User: How does this nanobody sit on its target, human PH domain leucine-rich repeat-containing protein phosphatase 2 (PHLPP2)?

Target: SHGLAEMAGQRNKLCVSALAMDSFAEGVGAVYGMFDGDRNEELPRLLQCTMADVLLEEVQQSTNDTVFMANTFLVSHRKLGMAGQKLGSSALLCYIRPDTADPASSFSLTVANVGTCQAVLCRGGKPVPLSKVFSLEQDPEEAQRVKDQKAIITEDNKVNGVTCCTRMLGCTYLYPWILPKPHISSTPLTIQDELLILGNKALWEHLSYTEAVNAVRHVQDPLAAAKKLCTLAQSYGCQDNVGAMVVYL

Starting design: EVQLVESGGGLVKPGGSLRLSCAASGFTFSSYDAAWFRQAPGKEREFVSAIRSGGDETYADSVKGRFTISRDNAKNSLYLQMNSLRAEDTAVYYCAAQEWELYDTWADAYDVWGQGTLVTVSS

Backbone model:
Amino acid sequence: SHGLAEMAGQRNKLCVSALAMDSFAEGVGAVYGMFDGDRNEELPRLLQCTMADVLLEEVQQSTNDTVFMANTFLVSHRKLGMAGQKLGSSALLCYIRPDTADPASSFSLTVANVGTCQAVLCRGGKPVPLSKVFSLEQDPEEAQRVKDQKAIITEDNKVNGVTCCTRMLGCTYLYPWILPKPHISSTPLTIQDELLILGNKALWEHLSYTEAVNAVRHVQDPLAAAKKLCTLAQSYGCQDNVGAMVVYL
Amino acid sequence: EVQLVESGGGLVKPGGSLRLSCAASGFTFSSYDAAWFRQAPGKEREFVSAIRSGGDETYADSVKGRFTISRDNAKNSLYLQMNSLRAEDTAVYYCAAQEWELYDTWADAYDVWGQGTLVTVSS
Repeated sequence: SHGLAEMAGQRNKLCVSALAMDSFAEGVGAVYGMFDGDRNEELPRLLQCTMADVLLEEVQQSTNDTVFMANTFLVSHRKLGMAGQKLGSSALLCYIRPDTADPASSFSLTVANVGTCQAVLCRGGKPVPLSKVFSLEQDPEEAQRVKDQKAIITEDNKVNGVTCCTRMLGCTYLYPWILPKPHISSTPLTIQDELLILGNKALWEHLSYTEAVNAVRHVQDPLAAAKKLCTLAQSYGCQDNVGAMVVYL
Repeated sequence: EVQLVESGGGLVKPGGSLRLSCAASGFTFSSYDAAWFRQAPGKEREFVSAIRSGGDETYADSVKGRFTISRDNAKNSLYLQMNSLRAEDTAVYYCAAQEWELYDTWADAYDVWGQGTLVTVSS
């Protein structure tokens, strides 16, 4: 089960969207995603509507989770077409499926992302980050890659004055500085895995991973848990769009 | 340091031939898929040819029958034999490699790139 909260903060425009399917691929798996367009609502809505179908197609072409997740991002990136020429979106996708290497009673979790939306797993009461923050500030290797490719990093820490995010779906006019190829991680799930938290940049700018896990570990209603995370971020001063999803495992 | 370095570009007359080479270093080239892309002035980078780690070859329709891709894993090298060259083949040619066996004709599937070598076909 899952709970989702999305709050516009100071503005009426909501540029964060989410995807949640507790029953995916005829009930054998689950998929969860979060998309953040920063100041555009168009790309998150397109990804919300299309990315699960892309994943469904790609899992039929390969059993390798790196391959089908990476191809899902690349296909989704191309499907944006003209809408993705000057607009971009962070994308985070989490896929839970039965682990076919052993008895059908075990599951695996694969997480892929571009941008700044993050997924955090609560394992034995402790946060386990499963995604990578693709920003100039938080990823020195990405900052160096962008500099090596002759991008101008302005004083406000943005690639060519446009964005602090080094990877996203869309924004094709900034290729090869801004890339769509995701970070991907996989882990088998065990009884110690309690819940999964997806959040956009604004959530994680205001809550540590430990704070988020502690805030929701013992909340029985996942919708209440997701609302609690967003409300906490707002109480700490968040004025931007904030989104949180809590998935009980 | 992960690196791809192209060589063999130059000026050639229509109908002529040229062989491009690409030297790989800093990674296990034999386990990567490799490809050639090209970019003419003012145009988007386009797929030319790919060769999988297992040897399967793919060609753009515009070069089929004229270009041949090959690899020498012992020398960590990728090659492109270009025959029957035409003016529209004029471009900077780039060597590329990818680890994850993604779609071989899509530039954004590749994560290791060379600096490019210029091929000019003119009379």

Reply: It uses its CDR3 loop, where all the edits fall. Binder W100, L102, Y103 and W106 cover a mostly helical surface, while binder D108, A109 and D111 meet target loop residues P180 and K181. Numbering is sequential along each chain, not by antibody convention. All structures and binding effects here are computed, not measured.

User: What does W106->H do?

Reply: It is predicted to diminish binding sharply. Binder W106 rests against target helix residues L74, V75 and R78, whereas the histidine design cannot be placed reliably. A small, polar ring probably suits this greasy patch poorly.

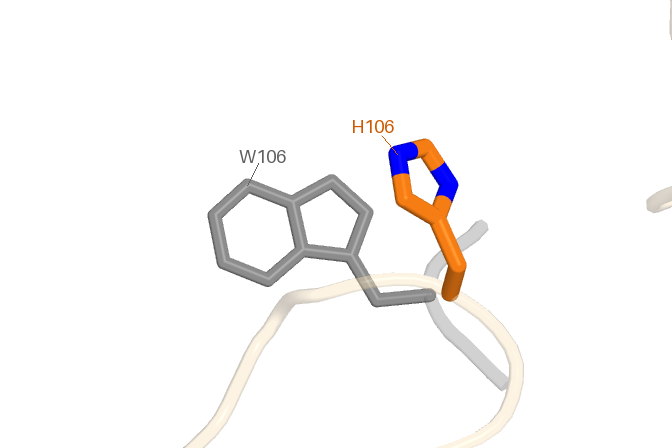
W106->H with the old binder overlaid on the new pose, old side chain gray and new orange; target residues, blue in close-ups, are too distant to draw. Throughout, dashed lines are the polar contacts of just the one model drawn; the text counts only contacts that most of the models share.

User: And D111->E?

Reply: That design comes out far behind in the prediction. Binder D111 forms a salt bridge with target K181; with glutamate, the pose is uncertain. Since the charge is unchanged, the extra length may be the problem.

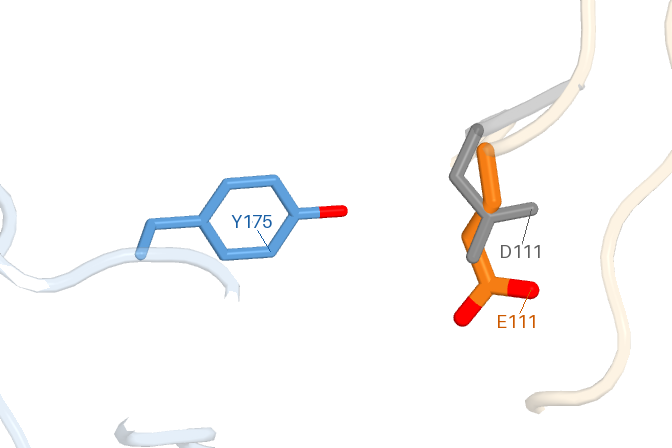
D111->E near target Y175, with the old binder overlaid on the new pose.

User: What about W106->F?

Reply: It is predicted to boost binding, and this design becomes the parent sequence for further edits. Phenylalanine still touches target L74, V75 and R78, and binder Y103 gains a backbone hydrogen bond to target N71. A compact hydrophobic ring may let the loop settle better.

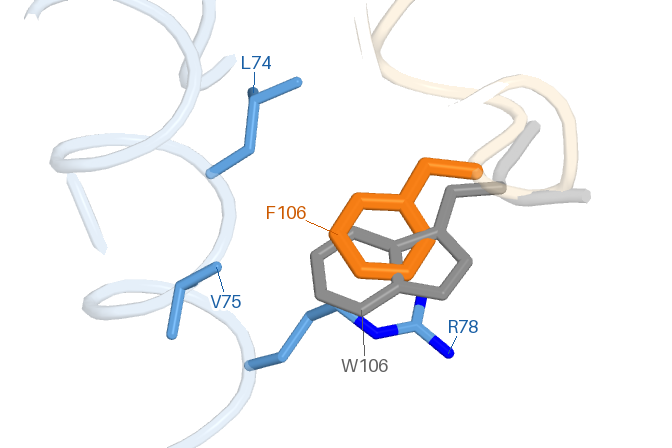
W106->F beside target L74, V75 and R78.

User: How do W100->V and D108->Q fare together?

Reply: The predicted effect is strongly negative. Binder W100 touches target T66, A70, K181 and I184, while valine finds no lasting partner. Glutamine keeps target P180 and adds H77 and Y175. Elsewhere, binder R45 and E101 gain contacts, but binder L102 loses target N71. Removing the large ring may outweigh the gains, though neither edit is isolated.

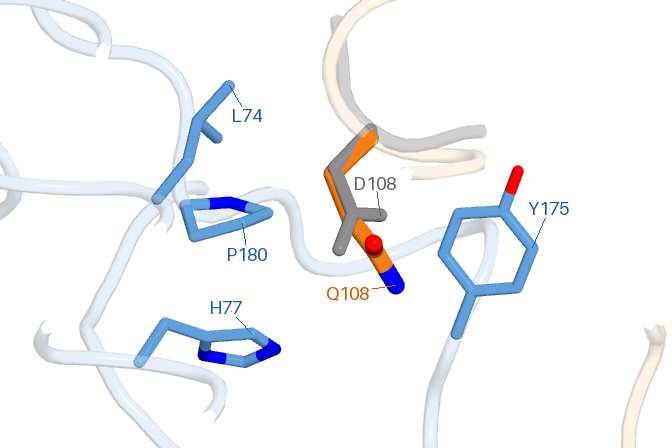
D108->Q among target L74, H77, Y175 and P180.

User: What happens with E101->R?

Reply: The design is expected to be a much weaker binder. Binder E101 only grazes target V67, yet arginine leaves the placement unreliable. The charge reversal may matter, but the contacts don't explain it.

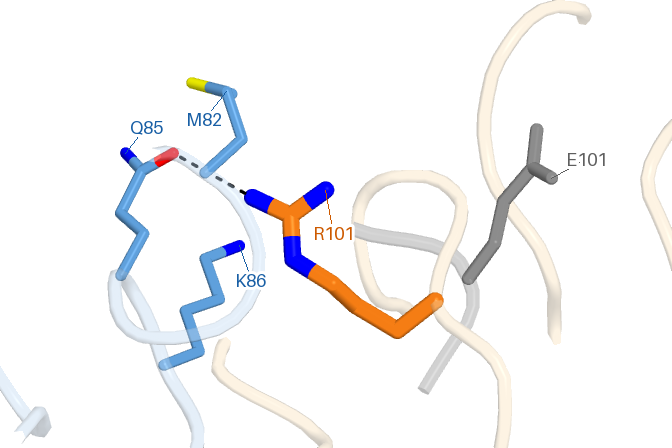
E101->R near target M82, Q85 and K86, with the old binder overlaid on the new pose.

User: And W100->Y with D108->E?

Reply: This pair comes out slightly ahead in the prediction and joins W106->F in the parent sequence. Of tryptophan's partners, tyrosine keeps only target T66. Glutamate retains target P180, adds Y175 and forms a salt bridge with R78. Its longer reach may offset the lost packing, but the edits' contributions can't be separated.

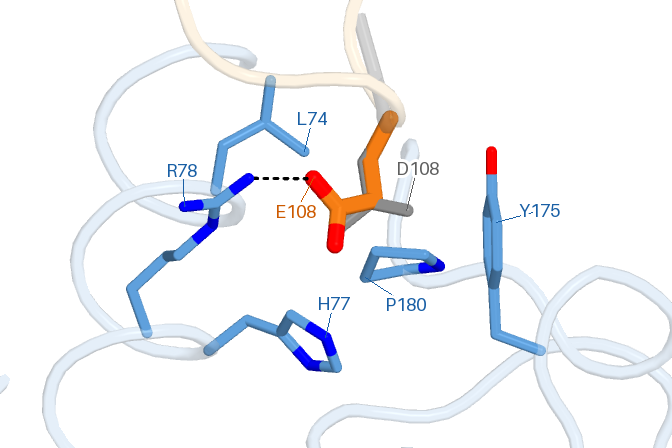
D108->E among target H77, R78, Y175 and P180.

User: What about Y100->T with E108->D?

Reply: The design is predicted to bind far more weakly. In the parent sequence, Y100 touches target T66 and E108 pairs with target R78; with both shortened, no dependable pose emerges. Either edit could be responsible.

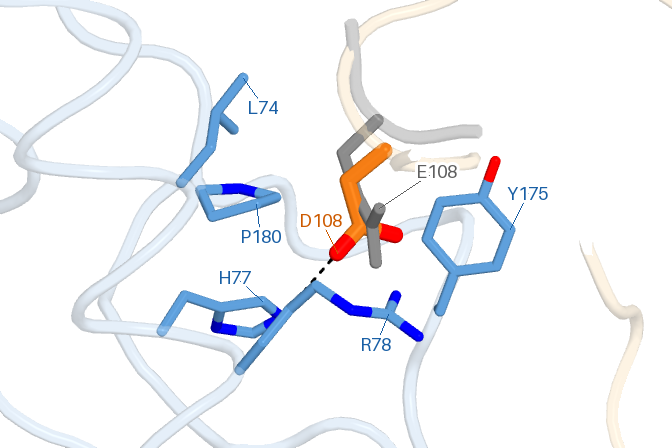
E108->D beside target H77, R78, Y175 and P180.

User: And Y100->R with E108->D?

Reply: It too falls far behind in the prediction. Arginine still touches target T66, and aspartate keeps the bridge to target R78 while adding a hydrogen bond to H77. Binder L102 even gains target L74, so the contacts leave this drop unexplained.

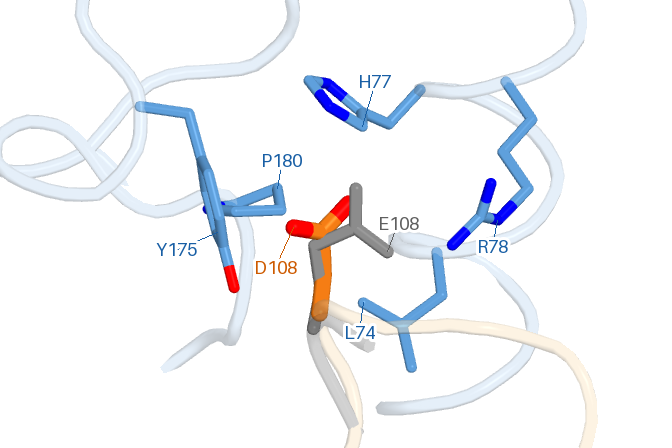
E108->D with target L74, H77, R78, Y175 and P180.

User: What does Q98->A do?

Reply: Its predicted effect is negative. Neither side chain holds a consistent contact with the target, and binder Y100 gains target V67, so the interface offers no clear cause.

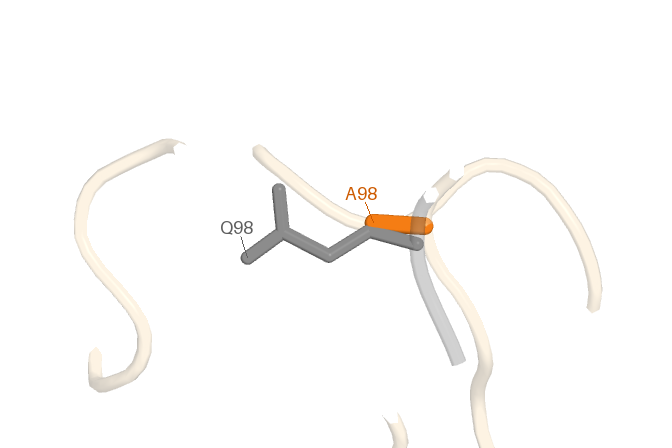
Q98->A, with no target residue near enough to draw.

User: How about E108->M?

Reply: It is predicted to diminish binding greatly. Methionine still lies against target R78, Y175 and P180 but cannot form glutamate's salt bridge. This suggests that the negative charge matters here, beyond filling the space.

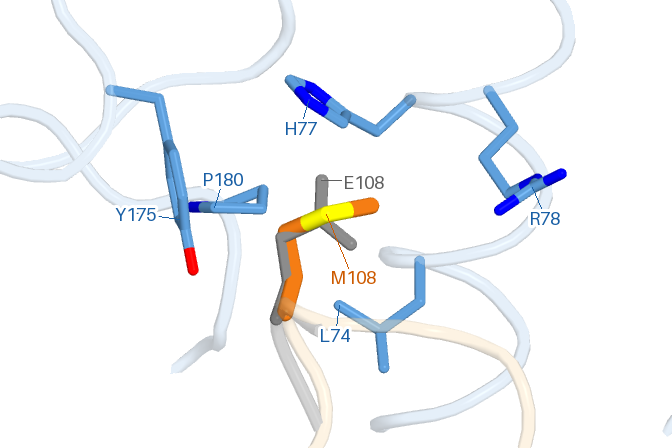
E108->M beside target R78, Y175 and P180.

User: And Q98->D?

Reply: This design is predicted to bind much more tightly and becomes the parent sequence. Where glutamine has no lasting partner, aspartate forms a salt bridge with target K181, which also pairs with binder D111. Binder Y100 gains target V67, but it does so with alanine at 98 too, making the new charge pair the likelier cause.

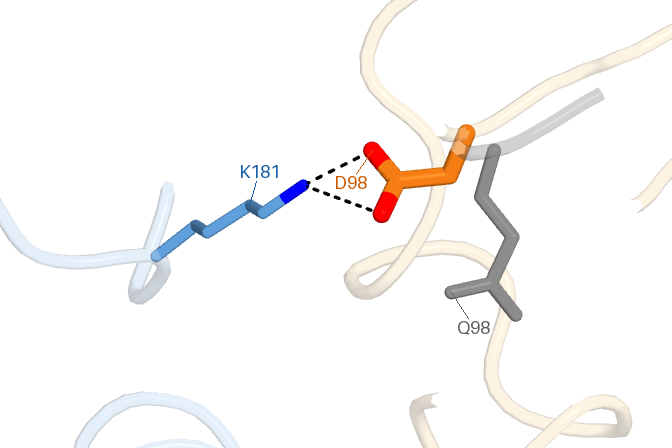
Q98->D beside target K181.

User: What happens with L102->I?

Reply: It comes out far behind in the prediction. Binder L102 nestles against target helix residues V67, A70 and N71. Isoleucine loses A70, and binder Y100 loses target V67. Branching closer to the backbone probably fits this surface less well.

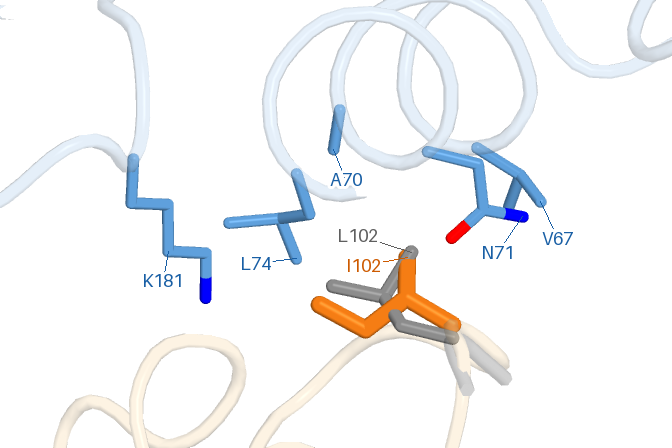
L102->I facing target V67, A70 and N71.

User: What about Y103->N?

Reply: The design is expected to be a weaker binder. Tyrosine hydrogen-bonds to target E58 and lies against E58, N71 and V75. Asparagine keeps only the backbone hydrogen bond to target N71. Binder L102 picks up target L74, apparently too little to replace the ring and its hydroxyl.

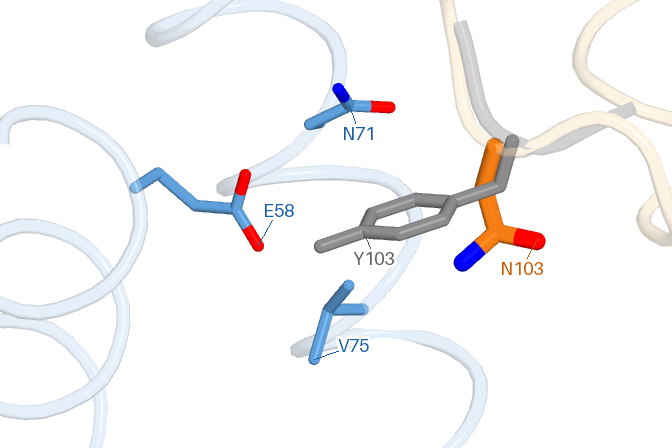
Y103->N beside target E58, N71 and V75.

User: And F106->S?

Reply: The predicted effect is strongly negative. Phenylalanine covers target L74, V75 and R78, while the serine design has no trustworthy placement. As with histidine, a smaller, polar side chain seems ill suited to this patch.

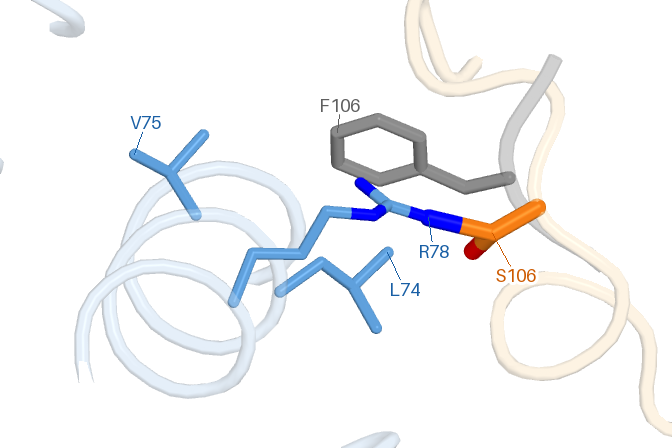
F106->S beside target L74, V75 and R78.

User: How do D98->V and E108->Y fare together?

Reply: The design is predicted to bind far more weakly. Valine merely brushes target K181, and tyrosine touches target L74, H77 and P180 instead of pairing with R78. Packing also loosens between binder Y100 and target V67, and between binder D111 and target K181. Losing the salt bridges at 98 and 108 is the likely cause, though each edit's share is unknown.

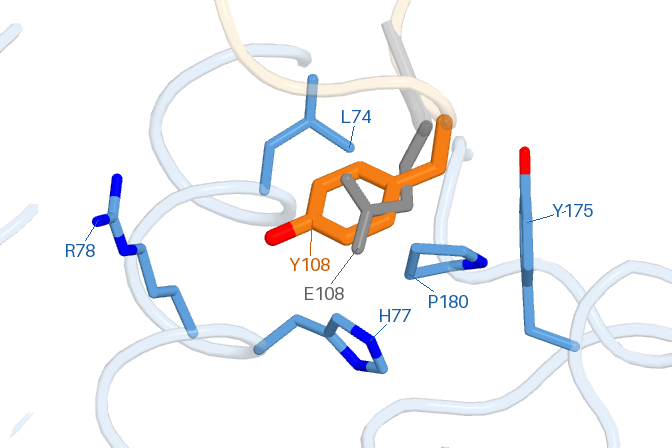
E108->Y among target L74, H77, R78 and P180.

User: Which design ranks highest overall?

Reply: The one carrying Q98->D, W100->Y, W106->F and D108->E. It is expected to be a far stronger binder than the starting design, and its interface is modelled with confidence.

Final design: EVQLVESGGGLVKPGGSLRLSCAASGFTFSSYDAAWFRQAPGKEREFVSAIRSGGDETYADSVKGRFTISRDNAKNSLYLQMNSLRAEDTAVYYCAADEYELYDTFAEAYDVWGQGTLVTVSS

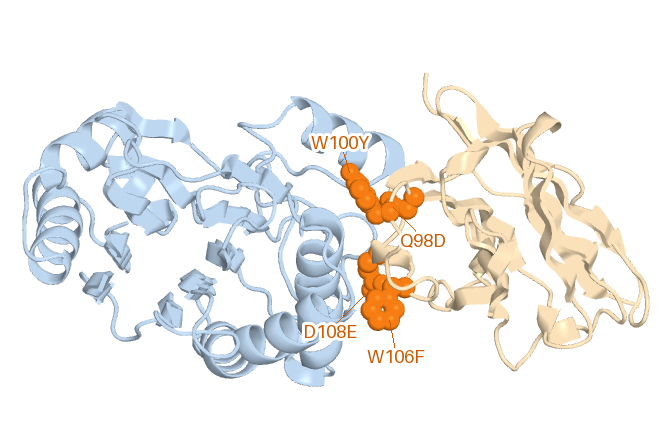
The final complex, target pale blue and binder pale orange, with side chains that differ from the start as orange spheres.

User: So what does this target want from a binder?

Reply: The predictions favor acidic side chains facing the target's positive charges: binder D98 and D111 at target K181, which also hydrogen-bonds to the backbone of binder A109, and binder E108 at target R78. Along the helices they favor well-fitted hydrophobic groups: binder L102 against target V67, A70 and N71, binder Y103 reaching target E58, and binder F106, rather than tryptophan, over target L74 and V75. An aromatic ring at binder position 100 looks preferable, though that position never changes alone.

They disfavor small polar residues at binder positions 103 and 106, removing the charge at 98 or 108, and arginine at 101. Even the conservative edits L102->I and D111->E carry large predicted costs, so side-chain shape and length appear to matter alongside chemistry.